# Editing a nanobody against a stress-response A/B barrel protein

The target was a stress-response A/B barrel domain-containing protein from Ignatzschineriaceae.

Target sequence: MVKHIVLVRFKKETSQAAIRAIFEKIRALESVLPTMQSFDYGLYNGAEARYKGFDYAFYMTFNNAQERDEYLVHPEHVKVGTELRSMLDPEGSESFFAFDYDTDLL

Starting nanobody, numbered sequentially along the chain: EVQLVESGGGLVQPGRSLTLSCAASGFTVSNYVMGWYRQAPGKQRELVAAIYNGATFYADSVKGRFTISRDNAKNSIYLQMNSLRPEDTALYYCARIATFGSPNPGVWGQGTQVTVSS

This is the structural model for those sequences.
Amino acid sequence: MVKHIVLVRFKKETSQAAIRAIFEKIRALESVLPTMQSFDYGLYNGAEARYKGFDYAFYMTFNNAQERDEYLVHPEHVKVGTELRSMLDPEGSESFFAFDYDTDLL
Amino acid sequence: EVQLVESGGGLVQPGRSLTLSCAASGFTVSNYVMGWYRQAPGKQRELVAAIYNGATFYADSVKGRFTISRDNAKNSIYLQMNSLRPEDTALYYCARIATFGSPNPGVWGQGTQVTVSS
Repeated sequence: MVKHIVLVRFKKETSQAAIRAIFEKIRALESVLPTMQSFDYGLYNGAEARYKGFDYAFYMTFNNAQERDEYLVHPEHVKVGTELRSMLDPEGSESFFAFDYDTDLL
Repeated sequence: EVQLVESGGGLVQPGRSLTLSCAASGFTVSNYVMGWYRQAPGKQRELVAAIYNGATFYADSVKGRFTISRDNAKNSIYLQMNSLRPEDTALYYCARIATFGSPNPGVWGQGTQVTVSS
């Protein structure tokens, strides 16, 4: 099973309503990409200040790497991703970070 | 330096075929989502096809007629266009498409013109 984890930092003026709206647009990709599973998101809620400046995360799962790759090439994913990137802090060191792993490989 | 260079466009009659080529330099095409976009006169640019590893995407208007492929040894991607129609007339661009983990698509070619006309 492939886990796809994304960390983001939004522009400071971005409202909570706008943040919820973009994450719900990402969730809506499930309707056109049935291989996308277990989508969830949230605000950083750690006990230590070890978040590297990212304020939100989302994740989803795929049965395998082929399904994840199909998601990556899908134009609806590209459209939503472009909108998300326009909302991110351009002045930080990094405002978008992705980490994928396959639970079957270790 | 990252570069994409398209070739293979031209004037063809309806029902004929063309192969577009895109040679990449400065990066390895197999590490990225690569694609072809087109822009017809008076229209917005649209994604035509994309490839990453074994996964491909095609716009509905070209499914069954167009095939995207990759040659890792030549660091190139191709678009085989069969059964061409007048509505396929457009400027075709090769692109490195950003994943969710990348801030932008990064790179466009200058485009190659395809004109389908009787």

All structures and binding outcomes described here were predicted by a model, not measured.

## Mutant 1: N104D

N104D, in CDR3 of the starting nanobody, left predicted binding essentially unchanged. The asparagine only grazed target R85, and so did the aspartate. A negative charge near an arginine might have formed a salt bridge, but no firm contact appeared. The starting design remained the parent, the best design so far.

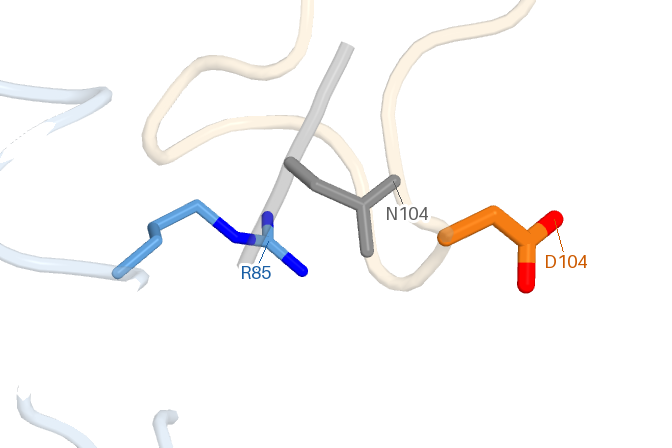
N104D near target R85, with the old binder overlaid on the new pose, the old side chain gray, the new one orange and the target blue. In every panel, a dashed line is a polar contact in that particular model; some don't hold up in repeat predictions, and the text doesn't count them.

## Mutant 2: T99V

The CDR3 edit T99V brought a predicted loss. In the parent, the backbone of T99 hydrogen-bonded to target R85; the mutant could not be placed reliably. Valine has the same backbone and nearly the same shape, so that bond did not explain the result. Perhaps the threonine hydroxyl helped set the loop's conformation.

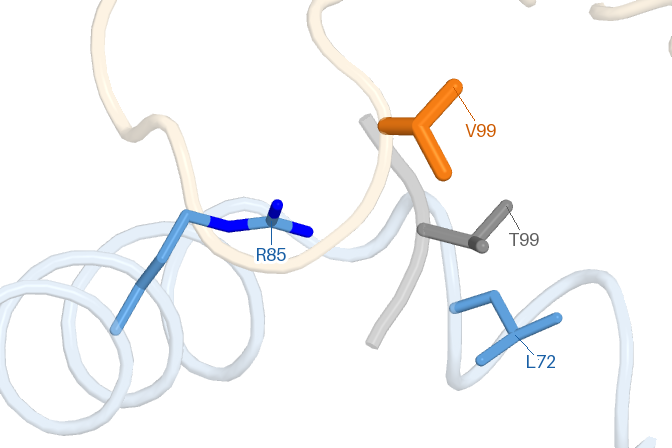
T99V, shown with target L72 and R85.

## Mutant 3: V33K and T99R

Combining V33K in CDR1 with T99R in CDR3 caused a large predicted loss. V33 had rested against target L72 and V73, and T99 had bonded to target R85, but now no dependable binding mode emerged. A long, charged lysine probably suited that hydrophobic patch poorly, although the arginine could also have been responsible.

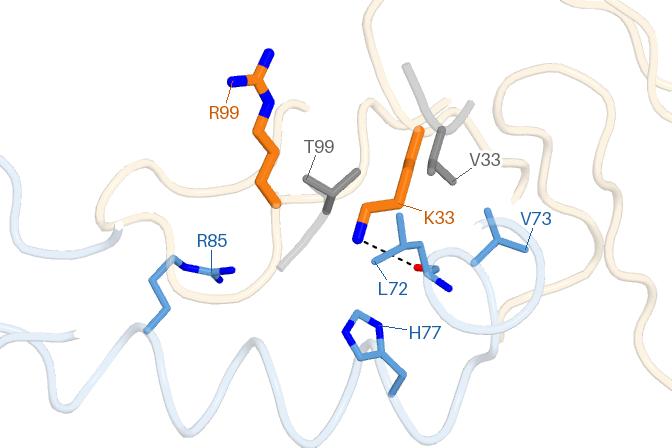
V33K and T99R with target L72, V73, H77 and R85.

## Mutant 4: N53E, T56I and G101F

N53E and T56I in CDR2, together with G101F in CDR3, gave a predicted loss. N53 had hydrogen-bonded to target D69, while T56 and G101 only brushed target V73 and F96, respectively. The mutant's position was uncertain. Glutamate may have been repelled by D69, or phenylalanine may have crowded the loop, but the effects could not be separated.

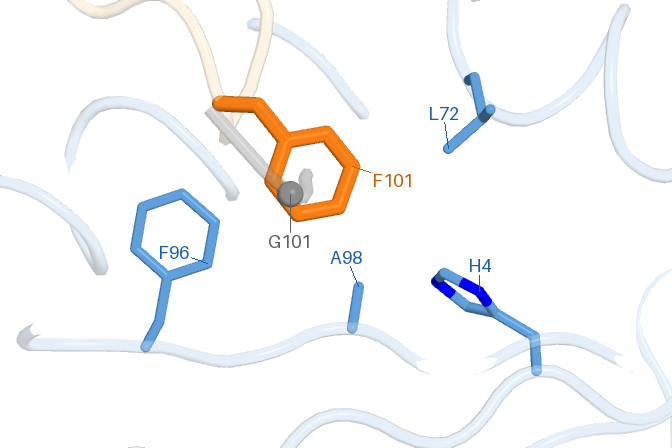
G101F among target H4, L72, F96 and A98.

## Mutant 5: G54R, T56I and F57Y

Three CDR2 edits, G54R, T56I and F57Y, produced a predicted gain. Their own contacts hardly changed: R54 stayed at the fringe of target Q66, I56 skimmed target V73, and Y57 lay against target V73 and P75 as the phenylalanine had.

The differences appeared elsewhere. Binder N53 settled more closely against target D69, and binder F100 acquired a backbone hydrogen bond to target H77. This suggested a subtle reseating of the nanobody, for which no single edit could take credit. All three were carried forward in the new parent.

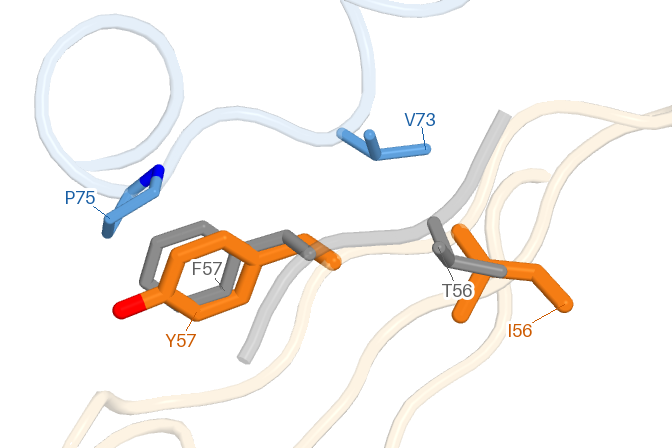
F57Y and T56I beside target V73 and P75.

## Mutant 6: N53P, I97V and S102V

N53P in CDR2, with I97V and S102V in CDR3, led to a large predicted loss. In the parent, N53 bonded to target D69, I97 leaned on target V78, and S102 made a backbone hydrogen bond to target R85. No trustworthy complex was found for the mutant. Proline removed a hydrogen-bonding side chain and constrained the backbone, while the shorter V97 may have fallen short of its partner.

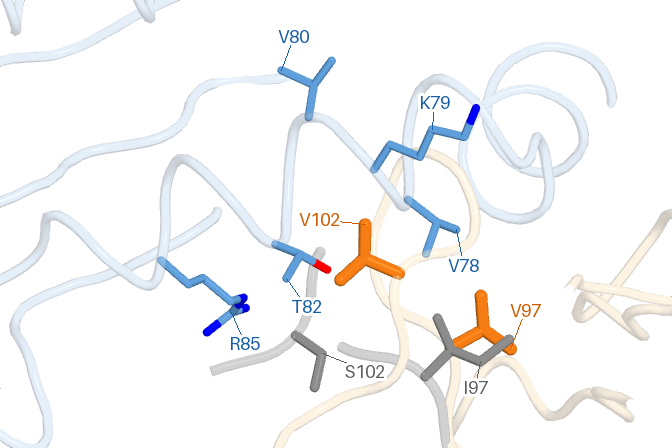
S102V and I97V overlaid on the parent's pose, with target V78, K79, V80, T82 and R85.

## Mutant 7: V33Y

On its own, V33Y in CDR1 was a predicted loss. Valine had fitted against target L72 and V73, whereas tyrosine left the nanobody without a well-defined placement. The likeliest reading was that this spot on the target helix had room for a small hydrophobic group but not for an aromatic ring.

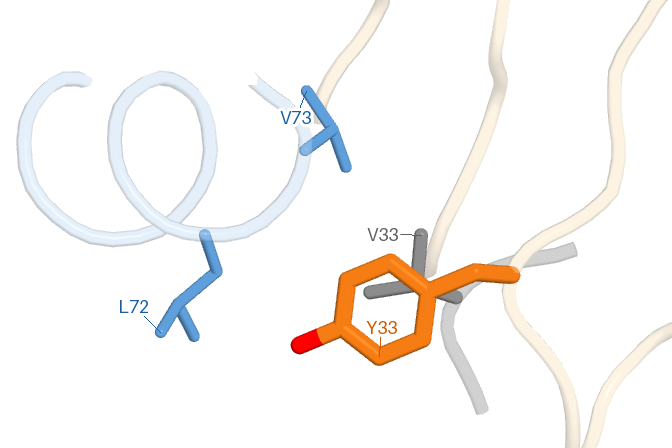
V33Y next to target L72 and V73.

## Mutant 8: N53D and I56R

With N53D and I56R in CDR2, the predicted loss was large. The parent's N53 both touched and hydrogen-bonded to target D69, while I56 was peripheral; the mutant's contacts could not be assigned. Aspartate keeps asparagine's shape but trades its hydrogen-bond donor for a negative charge, plausibly a poor match for D69. A contribution from the arginine could not be excluded.

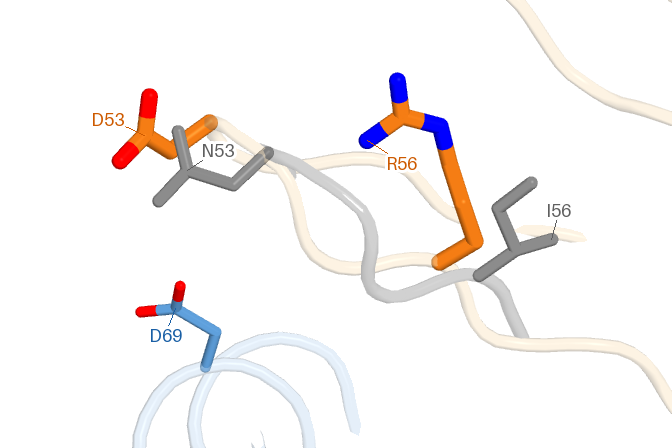
N53D and I56R, shown with target D69.

## Mutant 9: F100Y

F100Y in CDR3 yielded neither a predicted gain nor a loss. Phenylalanine had been buried in a largely hydrophobic pocket formed by target I26, F58, Y71, H77, V80, G81, L84 and F96. Tyrosine made only glancing contacts with target H4, L72, R85, F96 and A98, and binder A50 lost its contact with target V73.

The added hydroxyl may have been awkward to bury, but the contacts did not explain why giving up so much packing cost so little. The parent was kept.

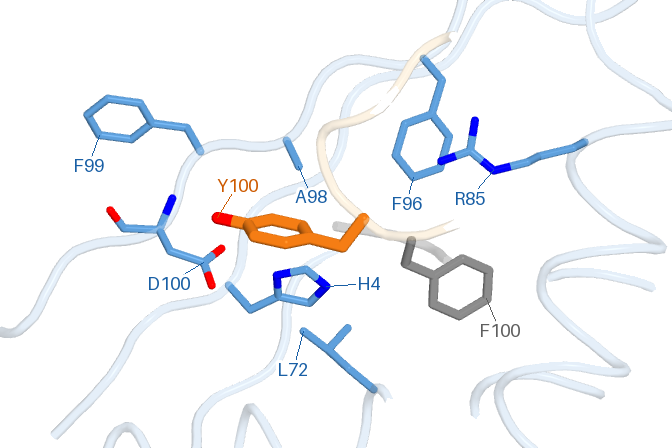
F100Y with target H4, L72, R85, F96, A98, F99 and D100.

## Mutant 10: N53R and Y57R

Two arginines in CDR2, N53R and Y57R, resulted in a predicted loss. N53 had bonded to target D69 and the Y57 ring had covered target V73 and P75, but the mutant did not dock convincingly. Any attraction between arginine and D69 was apparently too little to make up for replacing the short amide and the flat ring.

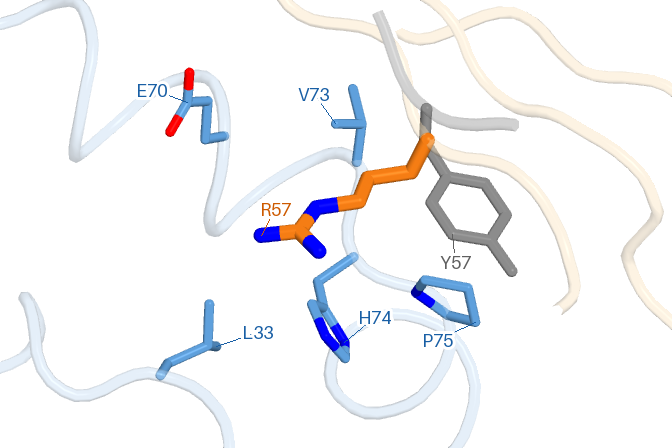
Y57R near target L33, E70, V73, H74 and P75.

## Mutant 11: Y52W and A55K

The CDR2 pair Y52W and A55K suffered a large predicted loss. Y52 had lain against target D69 and L72, and A55 had nestled against target D69, E70 and V73. Both edits added bulk where the loop already met the helix, so crowding may have outweighed any benefit of a lysine near acidic residues. With no reliable structure for the mutant, this remained an inference.

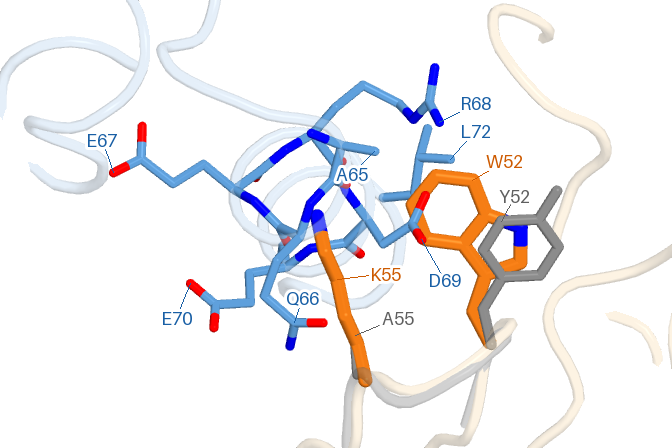
A55K and Y52W overlaid on the parent's pose, with target A65 through E70 and L72.

## Mutant 12: F100I and S102N

F100I and S102N, both in CDR3, delivered a predicted gain. Isoleucine kept the phenylalanine's contacts with target F58, H77 and G81 and reached target V6, though it touched less of the pocket and lacked the backbone hydrogen bond to H77. N102 preserved the backbone bond that serine had made to target R85.

An aliphatic side chain may have sat more comfortably in the pocket, but the contacts alone did not account for the gain, and neither edit was tested separately. This mutant became the parent.

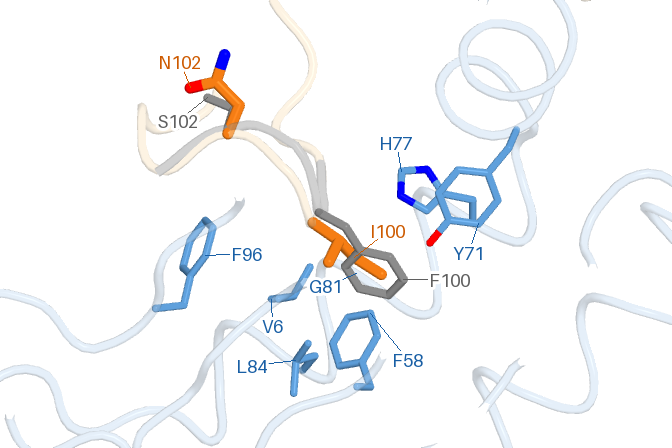
F100I and S102N with target V6, F58, Y71, H77, G81, L84 and F96.

## Mutant 13: V33I, I51F and P105S

One edit in each CDR, V33I, I51F and P105S, added up to a large predicted loss. I33 retained valine's contact with target L72 but not with V73. Binder position 51 remained marginal to target V73, and position 105 had no stable contact before or after.

Farther away, binder A98, T99 and N102 all lost their hold on target R85. The edits seemed to have shifted CDR3 indirectly, although which one did so was unclear.

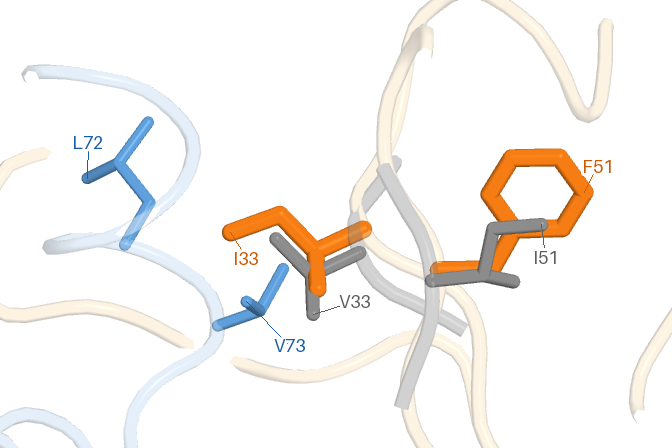
V33I and I51F beside target L72 and V73.

## Mutant 14: I100L

The single CDR3 edit I100L gave a large predicted gain. Leucine gave up target V6, kept F58, H77 and G81, and added L84 and F96. It also made backbone hydrogen bonds to target H4 and H77, while binder P103 came to rest against target S93.

Because the two residues are isomers, the difference pointed to shape. Leucine branches one carbon farther from the backbone, which probably let it fill the pocket while the main chain approached the histidines. The edit was carried into the new parent.

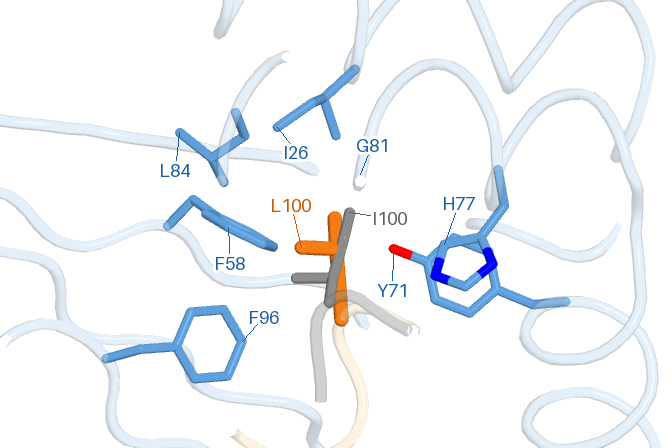
I100L among target I26, F58, Y71, H77, G81, L84 and F96.

## Mutant 15: Y57L and L100I

Y57L in CDR2, paired with the CDR3 reversion L100I, incurred a large predicted loss. Y57 had covered target V73 and P75 and L100 had filled the pocket, whereas the mutant's binding mode was unresolved. Undoing the leucine edit probably explained much of the loss, so the separate cost of removing the ring at binder position 57 was unknown.

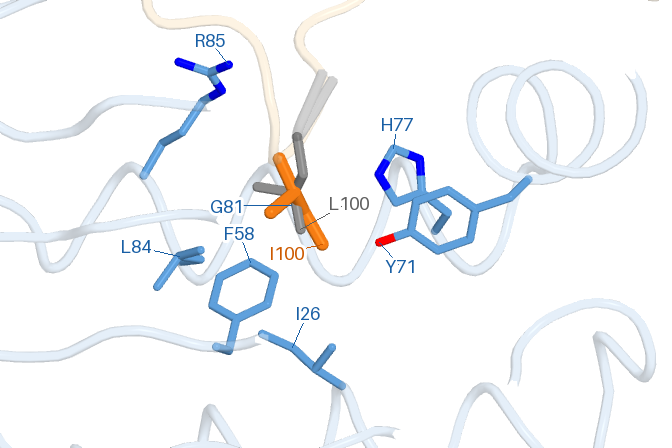
L100I with target I26, F58, Y71, H77, G81, L84 and R85.

## Mutant 16: T99Y, L100S and P105W

T99Y, L100S and P105W, all in CDR3, produced a large predicted loss. T99 had engaged target H77 and R85, and L100 the pocket, but neither Y99 nor S100 held a lasting contact. W105 just reached target R85, while binder A98, N102 and P103 lost their interactions with it. Serine was probably too small and polar to anchor the loop, though the two bulky replacements may also have distorted it.

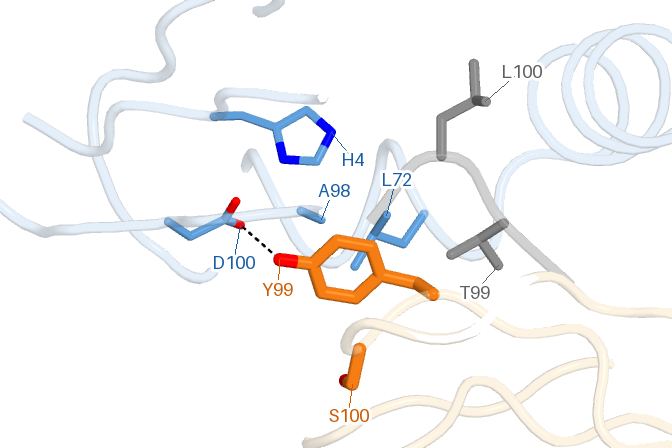
L100S and T99Y with target H4, L72, A98 and D100, the old binder overlaid on the new pose.

## The final design: G54R, T56I, F57Y, F100L and S102N

Mutant 14 was the best design overall, with a confidently modelled interface and a large predicted gain over the starting nanobody.

Final sequence: EVQLVESGGGLVQPGRSLTLSCAASGFTVSNYVMGWYRQAPGKQRELVAAIYNRAIYYADSVKGRFTISRDNAKNSIYLQMNSLRPEDTALYYCARIATLGNPNPGVWGQGTQVTVSS

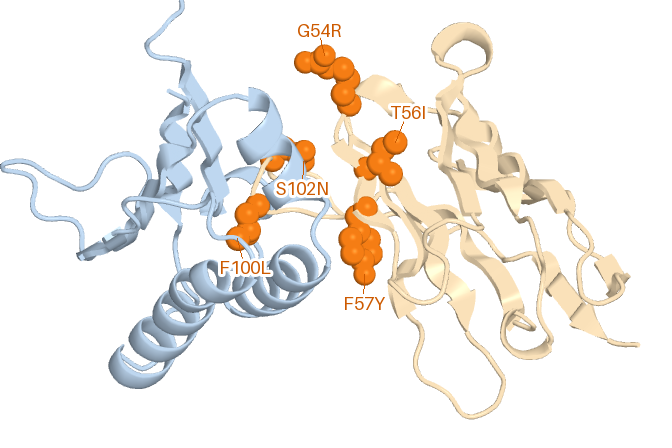
The whole final complex, with the target pale blue, the binder pale orange and the side chains that differ from the start as orange spheres.

## What the predictions favored

The predictions favored a hydrophobic anchor at binder position 100, seated among target F58, H77, G81, L84 and F96. Leucine served best, and its advantage over isoleucine was the only gain traced to a single edit. Around it, the preferred CDR3 held target R85 through packing by A98 and backbone hydrogen bonds from T99, N102 and P103. Threonine was favored over valine at 99, even though its bond came from the backbone.

The other half of the interface followed the helical target surface from D69 to P75. There the favored binder had a compact valine at 33, a neutral hydrogen-bonding asparagine at 53, a small alanine at 55 and tyrosine rings at 52 and 57, supported by A50 and framework L47. Except for position 33, the evidence came from combined edits or contacts alone, so these preferences were less certain.

The predictions argued against extra bulk at binder positions 33, 52 and 55, a charge or proline at 53, a nonaromatic residue at 57 and a small polar one at 100, again mostly from combined edits. Placing an opposite charge near target D69 or R85 never brought a predicted gain. Close hydrophobic fit and intact hydrogen bonds appeared to matter more to this target.